Designing a minibinder against a POTRA domain-containing protein from Bdellovibrionota

Target sequence: MKYLFIFISFAVSAQNTVKINSDDFSFDHPTCLLRFDEKQEFSTKLKENLIKKGFKLHGYIEEKKLNPEDLYMTLSISREGLFFKDCKLTIKINEATSSKILSTDKTLLQTVTTRAYPRVTFNGDERCTRGIDDLFVDLPSCKSGRSILK

Starting binder: MKILLDKRLRLADDPNTKVNVKLYEKGGEILLQIIFKARDDKDKDKDKDGKWYKKTEILWRISEKQAKKLLKAFKNNSDFNDALVEVLRQ

Structure prediction before any mutation:
């Protein structure tokens, strides 16, 4: 590779770059209480990751019975290809109402993973399971502004 | 919907990650949207260089004060990265 190509790549990066990572911000919420559906696919793995991110998990309640500040998560799964495609995963974490405005009608946070995994002996469910952890890598942690001791 | 800022950046420490920052008004609210797009390492598939996929999207309501700070930093070519990080840490 010519040195001119390397120089050009470096110059472009320096002009239009930003330094941010998941440690630079948090999702501030009064309680971090999330209404979690234990019956959903991958519930165990989702629960583990949500707890690691500071969410407090409560039992599922119908949407119309949610408190205004309750959080809920939507998981969308798309299995692509007949035998070799990735598991597309999307999570969105929203407040029950738009009064907190953490949702623009639907989404506080969204993570999508579409990669092919290099070890092809795994079945489709195993690929999706491994994708769950990737969803949460860059998700901001929830920081409670209120004690939940009561 | 009124777009107030739309900036396409690269992550300083990872050239394989793009960062799209958008600030807009919708329904009386000010929204900060940040989309991280990544690409696969070239050493695994040399025929697929530069395929970008959406890794993470953050959508955040912010105050008018925070939005003005971001817009001022952007338009004055002052510390946009510091202004962005400060808004994200609230």
């Amino acid at each position: 590779m010519k040195y001119l190509f390397i120089f050009i790549s470096f110059a472009v990066s320096a002009q239009n770059t930003v330094k941010i990572n998941s440690d630079d911000f948090s999702f501030d919420h009064p309680t971090c209480l999330l209404r979690f559906d234990e019956k959903q696919e991958f519930s165990t793995k989702l629960k583990e990751n949500l707890i690691k991110k500071g969410f407090k998990l409560h039992g599922y309640i119908e949407e119309k019975k949610l408190n205004p500040e309750d959080l809920y998560m939507t998981l969308s799964i798309s299995r692509e290809g007949l035998f070799f495609k990735d598991c597309k995963l999307t999570i969105k974490i929203n407040e029950a109402t738009s009064s907190k405005i953490l949702s623009t009608d639907k989404t506080l946070l969204q993570t999508v993973t579409t990669r092919a995994y290099p070890r092809v002996t795994f079945n489709g469910d195993e690929r999706c399971t491994r994708g769950i952890d990737d969803l949460f890598v860059d998700l901001p942690s929830c920081k409670s502004g209120r004690s939940i001791l009561k | 919907m009124k777009i107030l800022l739309d900036k396409r950046l690269r992550l300083a420490d990872d050239p394989n990650t793009k960062v799209n920052v958008k600030l807009y008004e919708k329904g009386g609210e000010i929204l900060l949207q940040i989309i991280f797009k990544a690409r696969d390492d070239k050493d695994k598939d040399k025929d697929k260089d530069g395929k970008w996929y959406k890794k993470t999207e953050i959508l955040w309501r912010i105050s008018e004060k925070q939005a003005k700070k971001l817009l001022k930093a952007f338009k004055n070519n002052s510390d946009f990265n510091d202004a962005l990080v400060e808004v994200l840490r609230q």

All structures here are computed, as is every verdict on whether a change strengthens, weakens or preserves binding; nothing was measured.

Statement: the binder mutation E29D is predicted to impair recognition of the target. True?

Result: Not true; predicted recognition stays about level. Glu29, on the binder's third strand, only grazes target Ser98, and the shorter Asp makes no lasting contact, so little seems to be at stake. The starting design remains the parent, meaning the best design so far, on which each mutant is built.

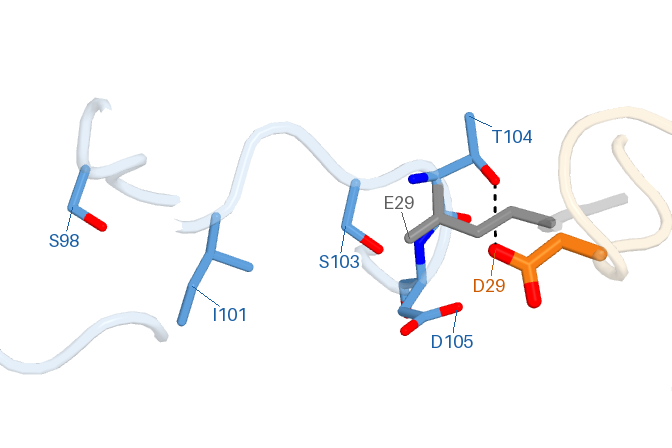
E29D near target Ser98 and Ser103 to Asp105, with the old side chain gray, the new one orange and target residues blue. Dashes in these pictures mark polar contacts in a single prediction; the text counts only contacts that most of the models share.

Does R10A/L88M tend to improve or spoil modelled binding?

Result: It tends to spoil it. In the parent, Arg10 on the first strand pairs its backbone with target Asn16 and Val18, while Leu88 on the second helix rests against target Phe25. The mutant cannot be placed reliably on the target, and either mutation could be responsible. Neither is kept.

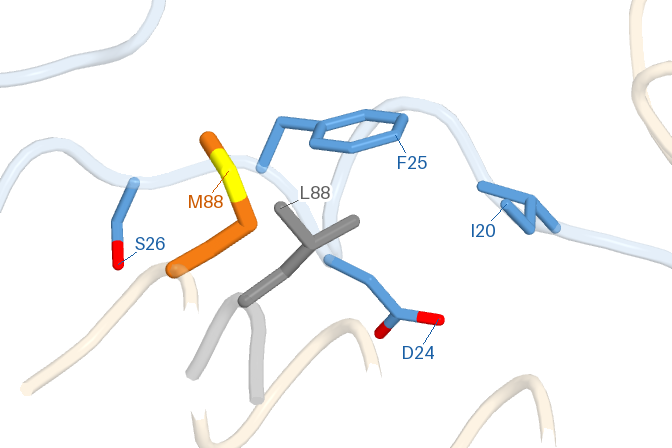
L88M with target Ile20, Asp24, Phe25 and Ser26.

If I58P were built, would it be expected to bind better than the parent?

Result: Probably not; it would fall short. Ile58, on the binder's fourth strand, lies against target Phe25 and Pro140. Proline lacks a backbone NH and fits poorly in strands, so it may distort this segment, although the mutant's placement is too uncertain to tell. Ile58 stays.

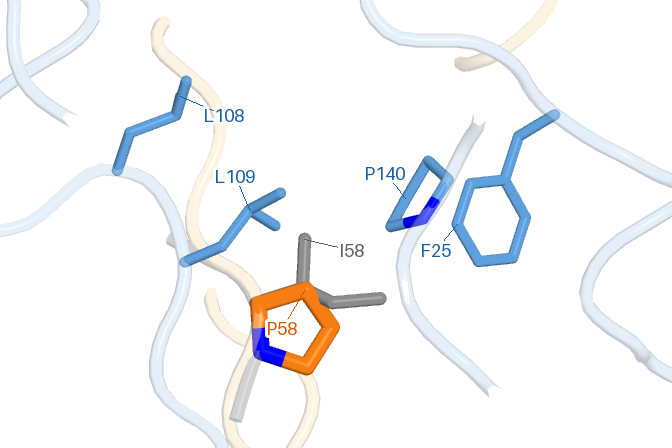
I58P laid onto the parent's pose, near target Phe25, Leu108, Leu109 and Pro140.

Could you tell me whether K55L/R61Y improves predicted affinity?

Result: No, predicted affinity drops. Both positions are on the fourth strand, where Lys55 forms a salt bridge with target Asp138 and Arg61 brushes target Ile101. The mutant trades both positive charges for greasier side chains, but it has no dependable modelled arrangement, and their effects cannot be separated. The parent is retained.

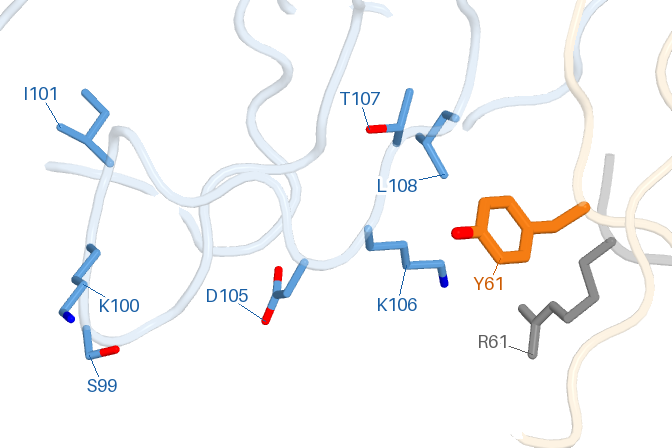
R61Y with target Ser99 to Ile101 and Asp105 to Leu108.

Does L9E/K26R outperform the parent in computed binding?

Result: No, they perform about alike. Leu9, on the first strand, touches target Asn16 and Val18, whereas Lys26, on the second, has no regular partner. A charge in place of Leu9 might seem costly, but the mutant's position on the target is unresolved, so contacts cannot explain the tie. The pair is set aside.

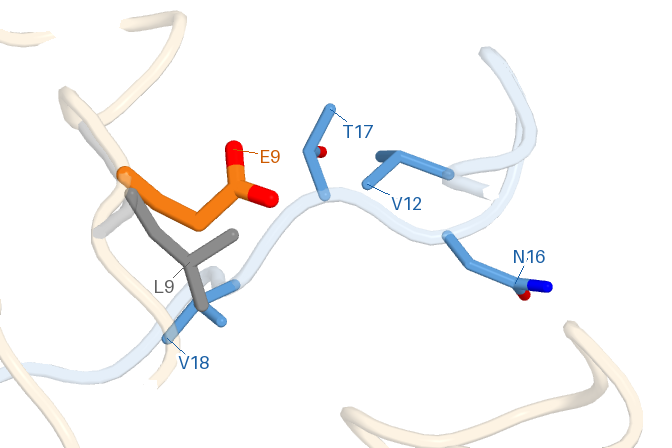
L9E with target Val12, Asn16, Thr17 and Val18.

Is L11I/Y53R predicted to bind the target more strongly?

Result: No, it appears comparable. In the loop after the first strand, Ile11 preserves the hydrophobic contact that Leu11 makes with target Ile20. On the fourth strand, Tyr53 lies along target Arg115 and hydrogen bonds to it, while Arg53 meets target Ala116 instead. The binder shifts, gaining a hydrogen bond to target Gln15 and losing a contact with target Val18. These changes may cancel, and the parent stands.

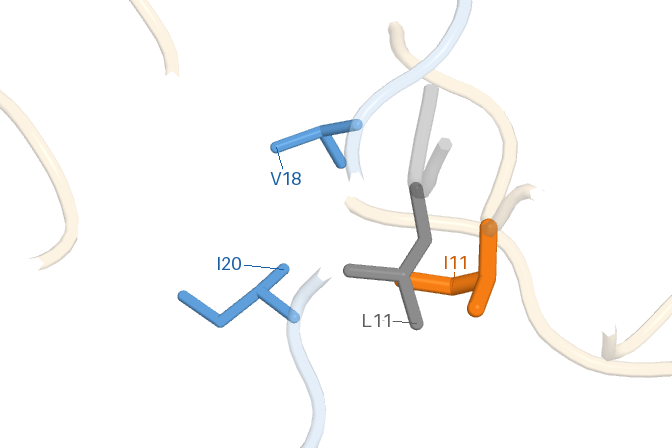
L11I beside target Val18 and Ile20.

Statement: I58H would impair modelled recognition of the target. True?

Result: Not true; modelled recognition improves. Like Ile58, His58 sits against target Phe25 and Pro140, but its ring also hydrogen bonds to target Thr111. Next door, binder Leu59 gains backbone pairing with target Leu109. A flat ring with polar nitrogens plausibly suits a site where hydrophobic residues border a hydroxyl group. This mutant becomes the parent.

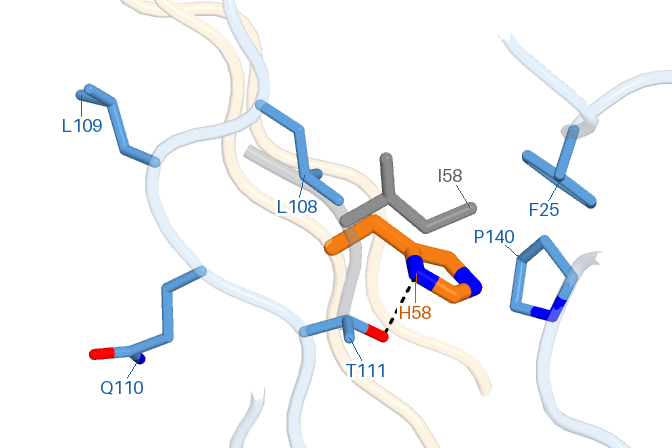
I58H with target Phe25, Leu108 to Thr111 and Pro140.

Is W60Y expected to help or harm binding?

Result: It is expected to help greatly. In the current parent, Trp60 on the fourth strand contacts target Lys106, Thr107 and Leu108. Tyr60 keeps these partners and adds target Phe25, while binder His58 settles against target Thr111. The smaller aromatic ring probably fits better between Phe25 and the target's strand. W60Y is carried forward.

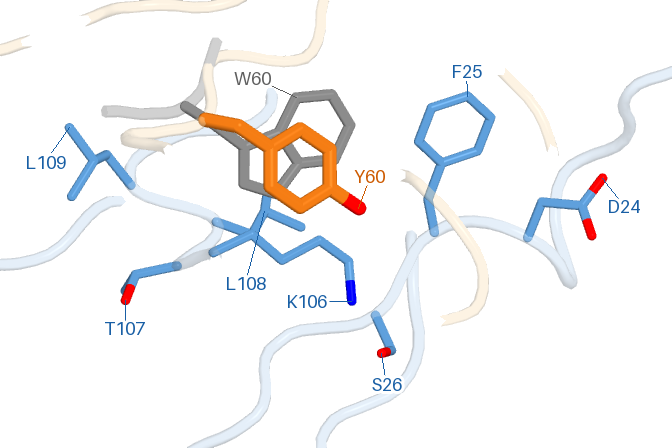
W60Y between target Asp24 to Ser26 and Lys106 to Leu109.

Would F36I/Y60R beat the parent in predicted binding?

Result: Probably not; it would fall far short. Phe36, on the third strand, spans target Ile20 and Phe25, but Ile36 reaches only Phe25. Arg60 gives up the snug contacts of Tyr60 and merely skims target Ser26, Asp28 and Leu108, and the binder shifts. Both mutations remove an aromatic ring from around Phe25, so either or both may account for the loss. They are discarded.

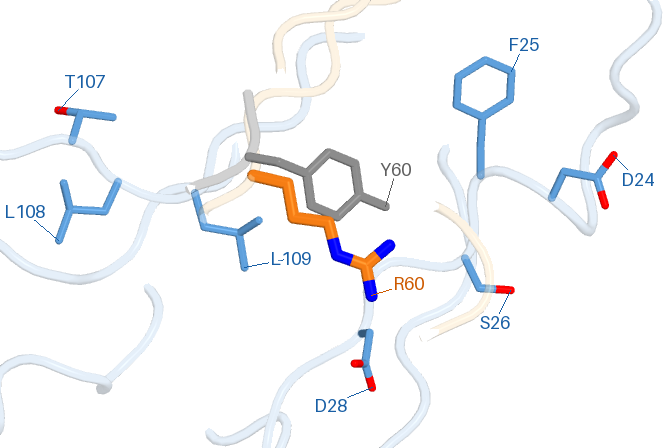
Y60R near target Phe25, Ser26, Asp28 and Leu108.

Does H58F raise the binder's computed affinity?

Result: No, computed affinity drops sharply. Phe58 retains contact with target Phe25, Thr111 and Pro140 and adds target Leu108, but it cannot hydrogen bond to Thr111. Binder Lys55 and Thr56 also lose their hydrogen bonds to target Thr113. Since His outdoes both Ile and Phe here, its polar bond seems to matter more than extra hydrophobic surface. His58 stays.

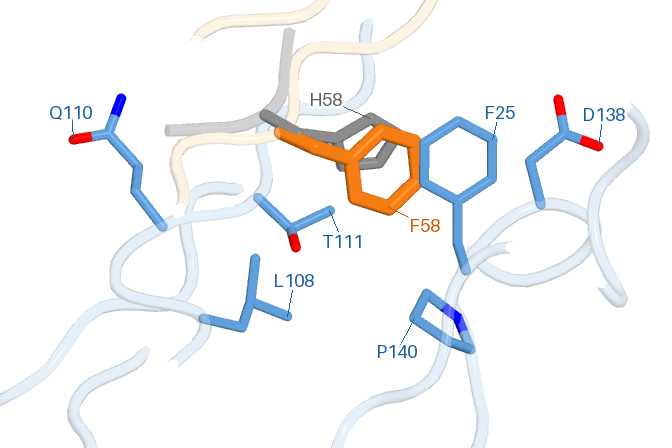
H58F with target Phe25, Leu108, Thr111 and Pro140.

Does L84I outperform the parent in modelled binding?

Result: No, it underperforms. Leu84, on the second helix, is at the fringe of target Val18, and Ile84 comes just within reach of target Ile20 as well. Farther away, the hydrogen bonds from binder Lys55 and Thr56 to target Thr113 disappear. The local contacts do not explain the decline, though isoleucine's branch near the backbone may sit less comfortably in this helix. Leu84 is kept.

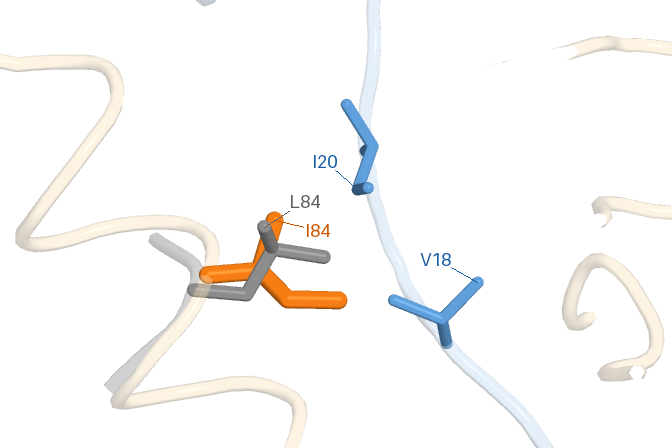
L84I near target Val18 and Ile20.

Is I62M predicted to bind more tightly?

Result: No, it appears much the same. At the end of the fourth strand, Ile62 and Met62 both lean on target Lys106, whose long carbon chain can presumably accommodate either. A new hydrogen bond from binder Ser63 to the backbone of target Asp105 brings no clear benefit. The parent is unchanged.

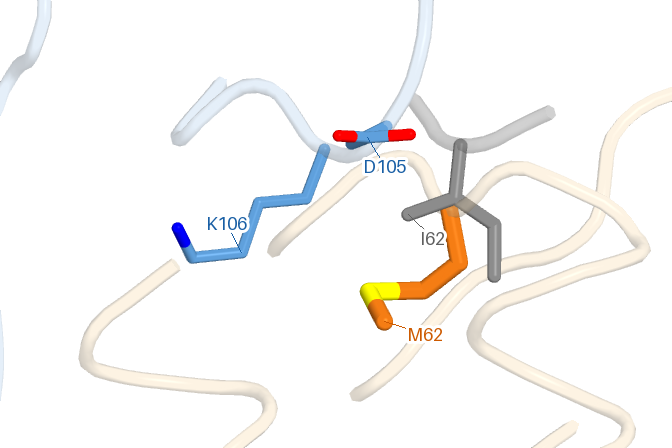
I62M beside target Asp105 and Lys106.

Statement: R8D/R61K is predicted to impair recognition. True?

Result: Not true; predicted recognition holds roughly steady. Position 8, on the first strand, has only glancing contact with target Asn16 as either Arg or Asp. Lys61 loses the hydrogen bond that Arg61 makes to the backbone of target Ser99, but keeps the backbone pairing with target Thr107 and the contact with target Leu109. Those shared features may be what counts. Neither mutation is adopted.

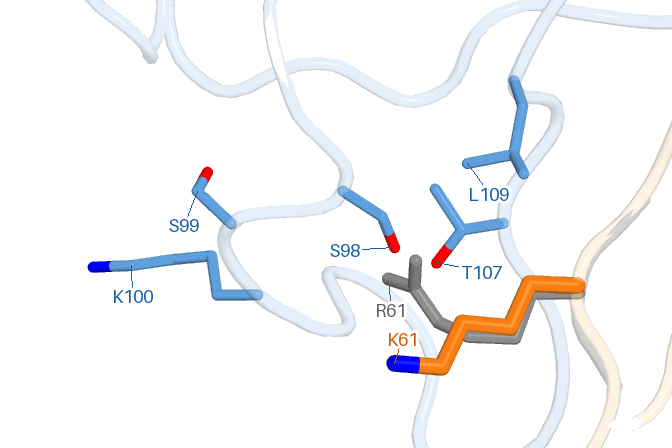
R61K with target Ser99, Thr107 and Leu109.

Does H58Q/L88E tend to improve or spoil computed binding?

Result: It tends to spoil it badly. The mutant replaces both the His58 ring and Leu88, which contacts target Asp24 and Phe25, and no trustworthy arrangement emerges. Gln can form hydrogen bonds but has no ring, while Glu would bring a negative charge toward an aspartate and a hydrophobic side chain. Either could hurt, and both are dropped.

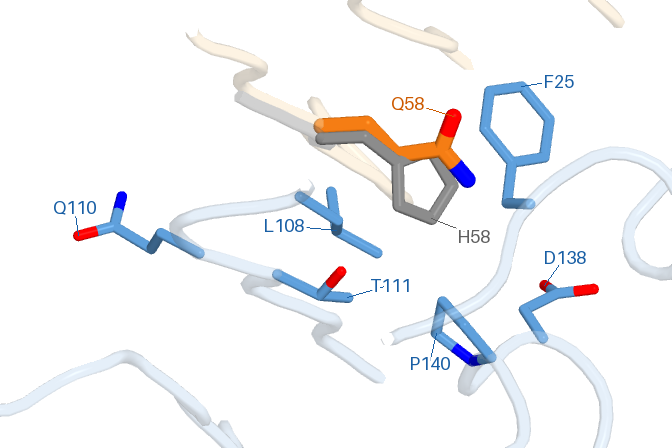
H58Q laid onto the parent's pose, near target Phe25, Thr111 and Pro140.

If E29K/F36W were built, would it be expected to surpass the parent at binding?

Result: Probably not; it would trail by a wide margin. Glu29 has no regular partner, and Lys29 only brushes target Thr104 to Lys106. Trp36 touches target Ile20 and Phe25, as Phe36 does, but binder Ile34 loses Phe25 and binder Lys55 loses its backbone bonds to target Thr113 and Thr114. The larger ring may crowd the interface, although the charge reversal cannot be excluded. The parent remains.

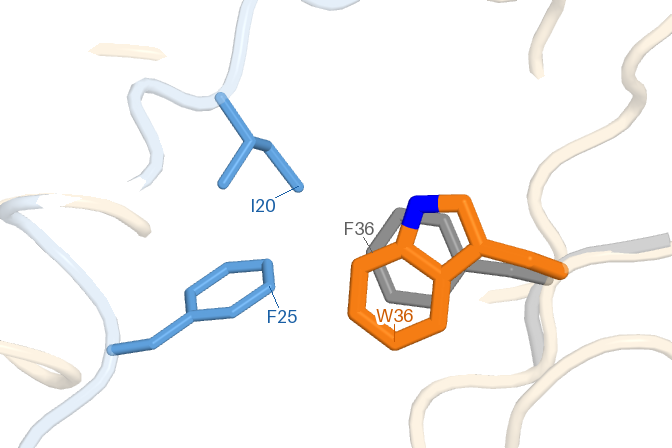
F36W against target Ile20 and Phe25.

Could you tell me whether K55E/V87I improves predicted affinity?

Result: Yes, predicted affinity improves. Lys55 forms a salt bridge with target Asp138, but also lies close to the like charge of target Arg115. Glu55 gives up both interactions and keeps its backbone pairing with target Thr114, and the pairing extends to binder Tyr53 and target Ala116. On the second helix, Val87 hardly reaches target Lys106, whereas Ile87 hydrogen bonds to it through the backbone. Relief of repulsion is a plausible contributor, but neither mutation is tested alone. Both join the parent.

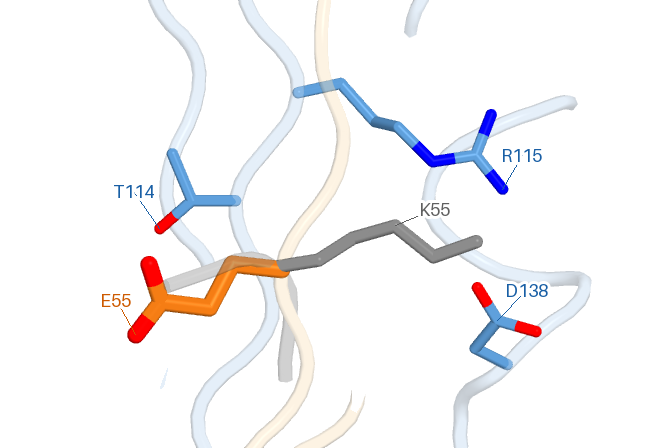
K55E with target Thr114, Arg115 and Asp138.

Does K7E/I34M outperform the parent in computed binding?

Result: No, it underperforms. Lys7, on the first strand, lightly touches target Gln15 and Asn16, and Glu7 has no lasting partner. On the third strand, Met34 meets target Phe25, as Ile34 does. Elsewhere, binder Leu9 loses target Val18, and binder Thr56 loses its hydrogen bond to target Thr113. The fit may be looser, but which mutation loosens it is unclear. Neither is retained.

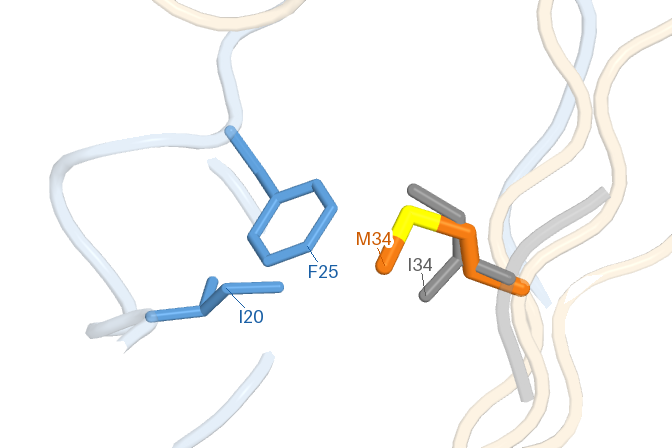
I34M near target Ile20 and Phe25.

Is K26E predicted to bind the target more strongly?

Result: No, it appears to bind far more weakly. Neither Lys26 nor Glu26 holds a contact with the target, so direct contacts offer no explanation. Binder Ser63 and Gln66 do lose their hold on target Asp105, which suggests an indirect effect through the binder's fold or charge. That would fit the earlier tie with L9E/K26R, which preserves the positive charge here. Lys26 stays.

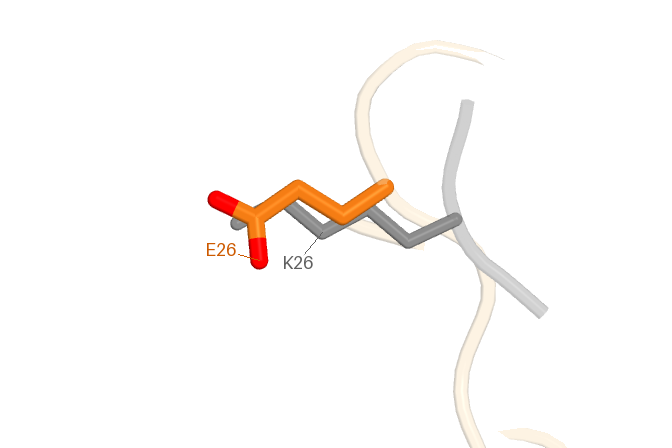
K26E, with no target residue close enough to be drawn.

Statement: W52A/Q66D would impair modelled recognition of the target. True?

Result: Not true; modelled recognition improves. Trp52, in the loop before the fourth strand, rests on target Tyr117 and Pro118, whereas Ala52 only grazes target Ala116 and Pro118. Gln66, on the first helix, contacts target Asp105, and Asp66 has no steady partner. Binder Gln90 gains contact with target Lys106. With both mutated positions losing contact, the benefit is not readily explained and cannot be assigned to either. Both mutations are carried forward.

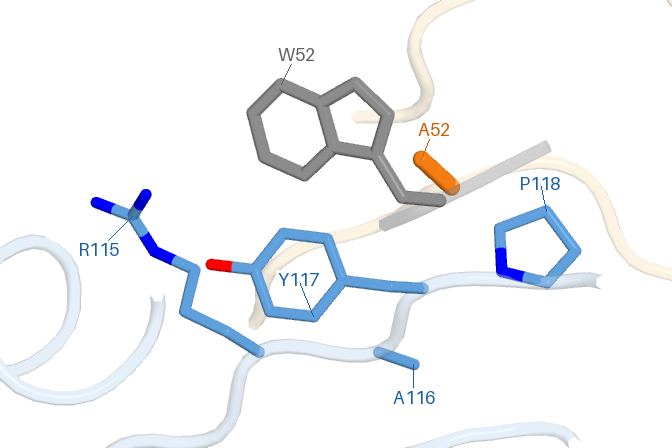
W52A near target Arg115, Ala116, Tyr117 and Pro118.

The best design overall is W52A/K55E/I58H/W60Y/Q66D/V87I. It is predicted to bind far better than the starting design, and its interface is modelled with confidence.

Final binder: MKILLDKRLRLADDPNTKVNVKLYEKGGEILLQIIFKARDDKDKDKDKDGKAYKETEHLYRISEKDAKKLLKAFKNNSDFNDALVEILRQ

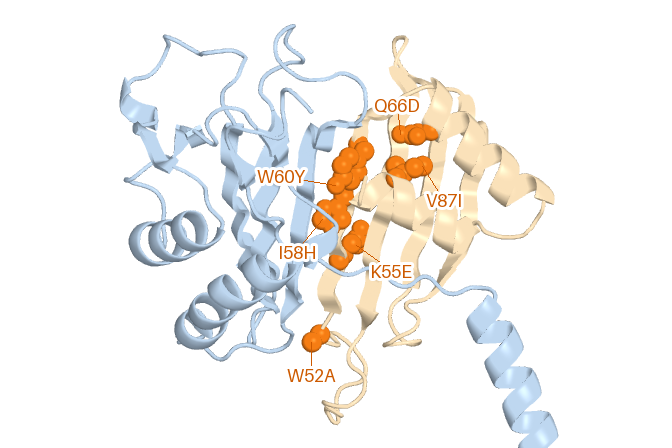
The whole final complex, with the target pale blue, the binder pale orange and the side chains that differ from the start as orange spheres.

For this target, the predictions favor a binder that pairs backbones in two places: its fourth strand and the adjoining loop along target Asp105 to Ala116, and its first strand and the following loop with target Asn16 and Val18. Binder Thr56 adds a hydrogen bond to target Thr113, which several weaker mutants lose.

They also favor close packing around target Phe25. The clearest preferences are His at binder position 58, offering both a ring and a hydrogen bond to target Thr111, and Tyr rather than Trp at 60. Hydrophobic Ile34, Phe36 and Leu88 complete this patch and are best retained, though they were changed only in paired mutations. Glu55 with Ile87 and Ala52 with Asp66 are favored as pairs, while positions 8, 61 and 62 appear more forgiving.

The predictions argue against Pro or Phe at binder position 58, Ile at 84 and Glu at 26, even though that last position lies away from the target. Less certainly, they discourage charged side chains at 60 and 88, and shrinking or enlarging Phe36.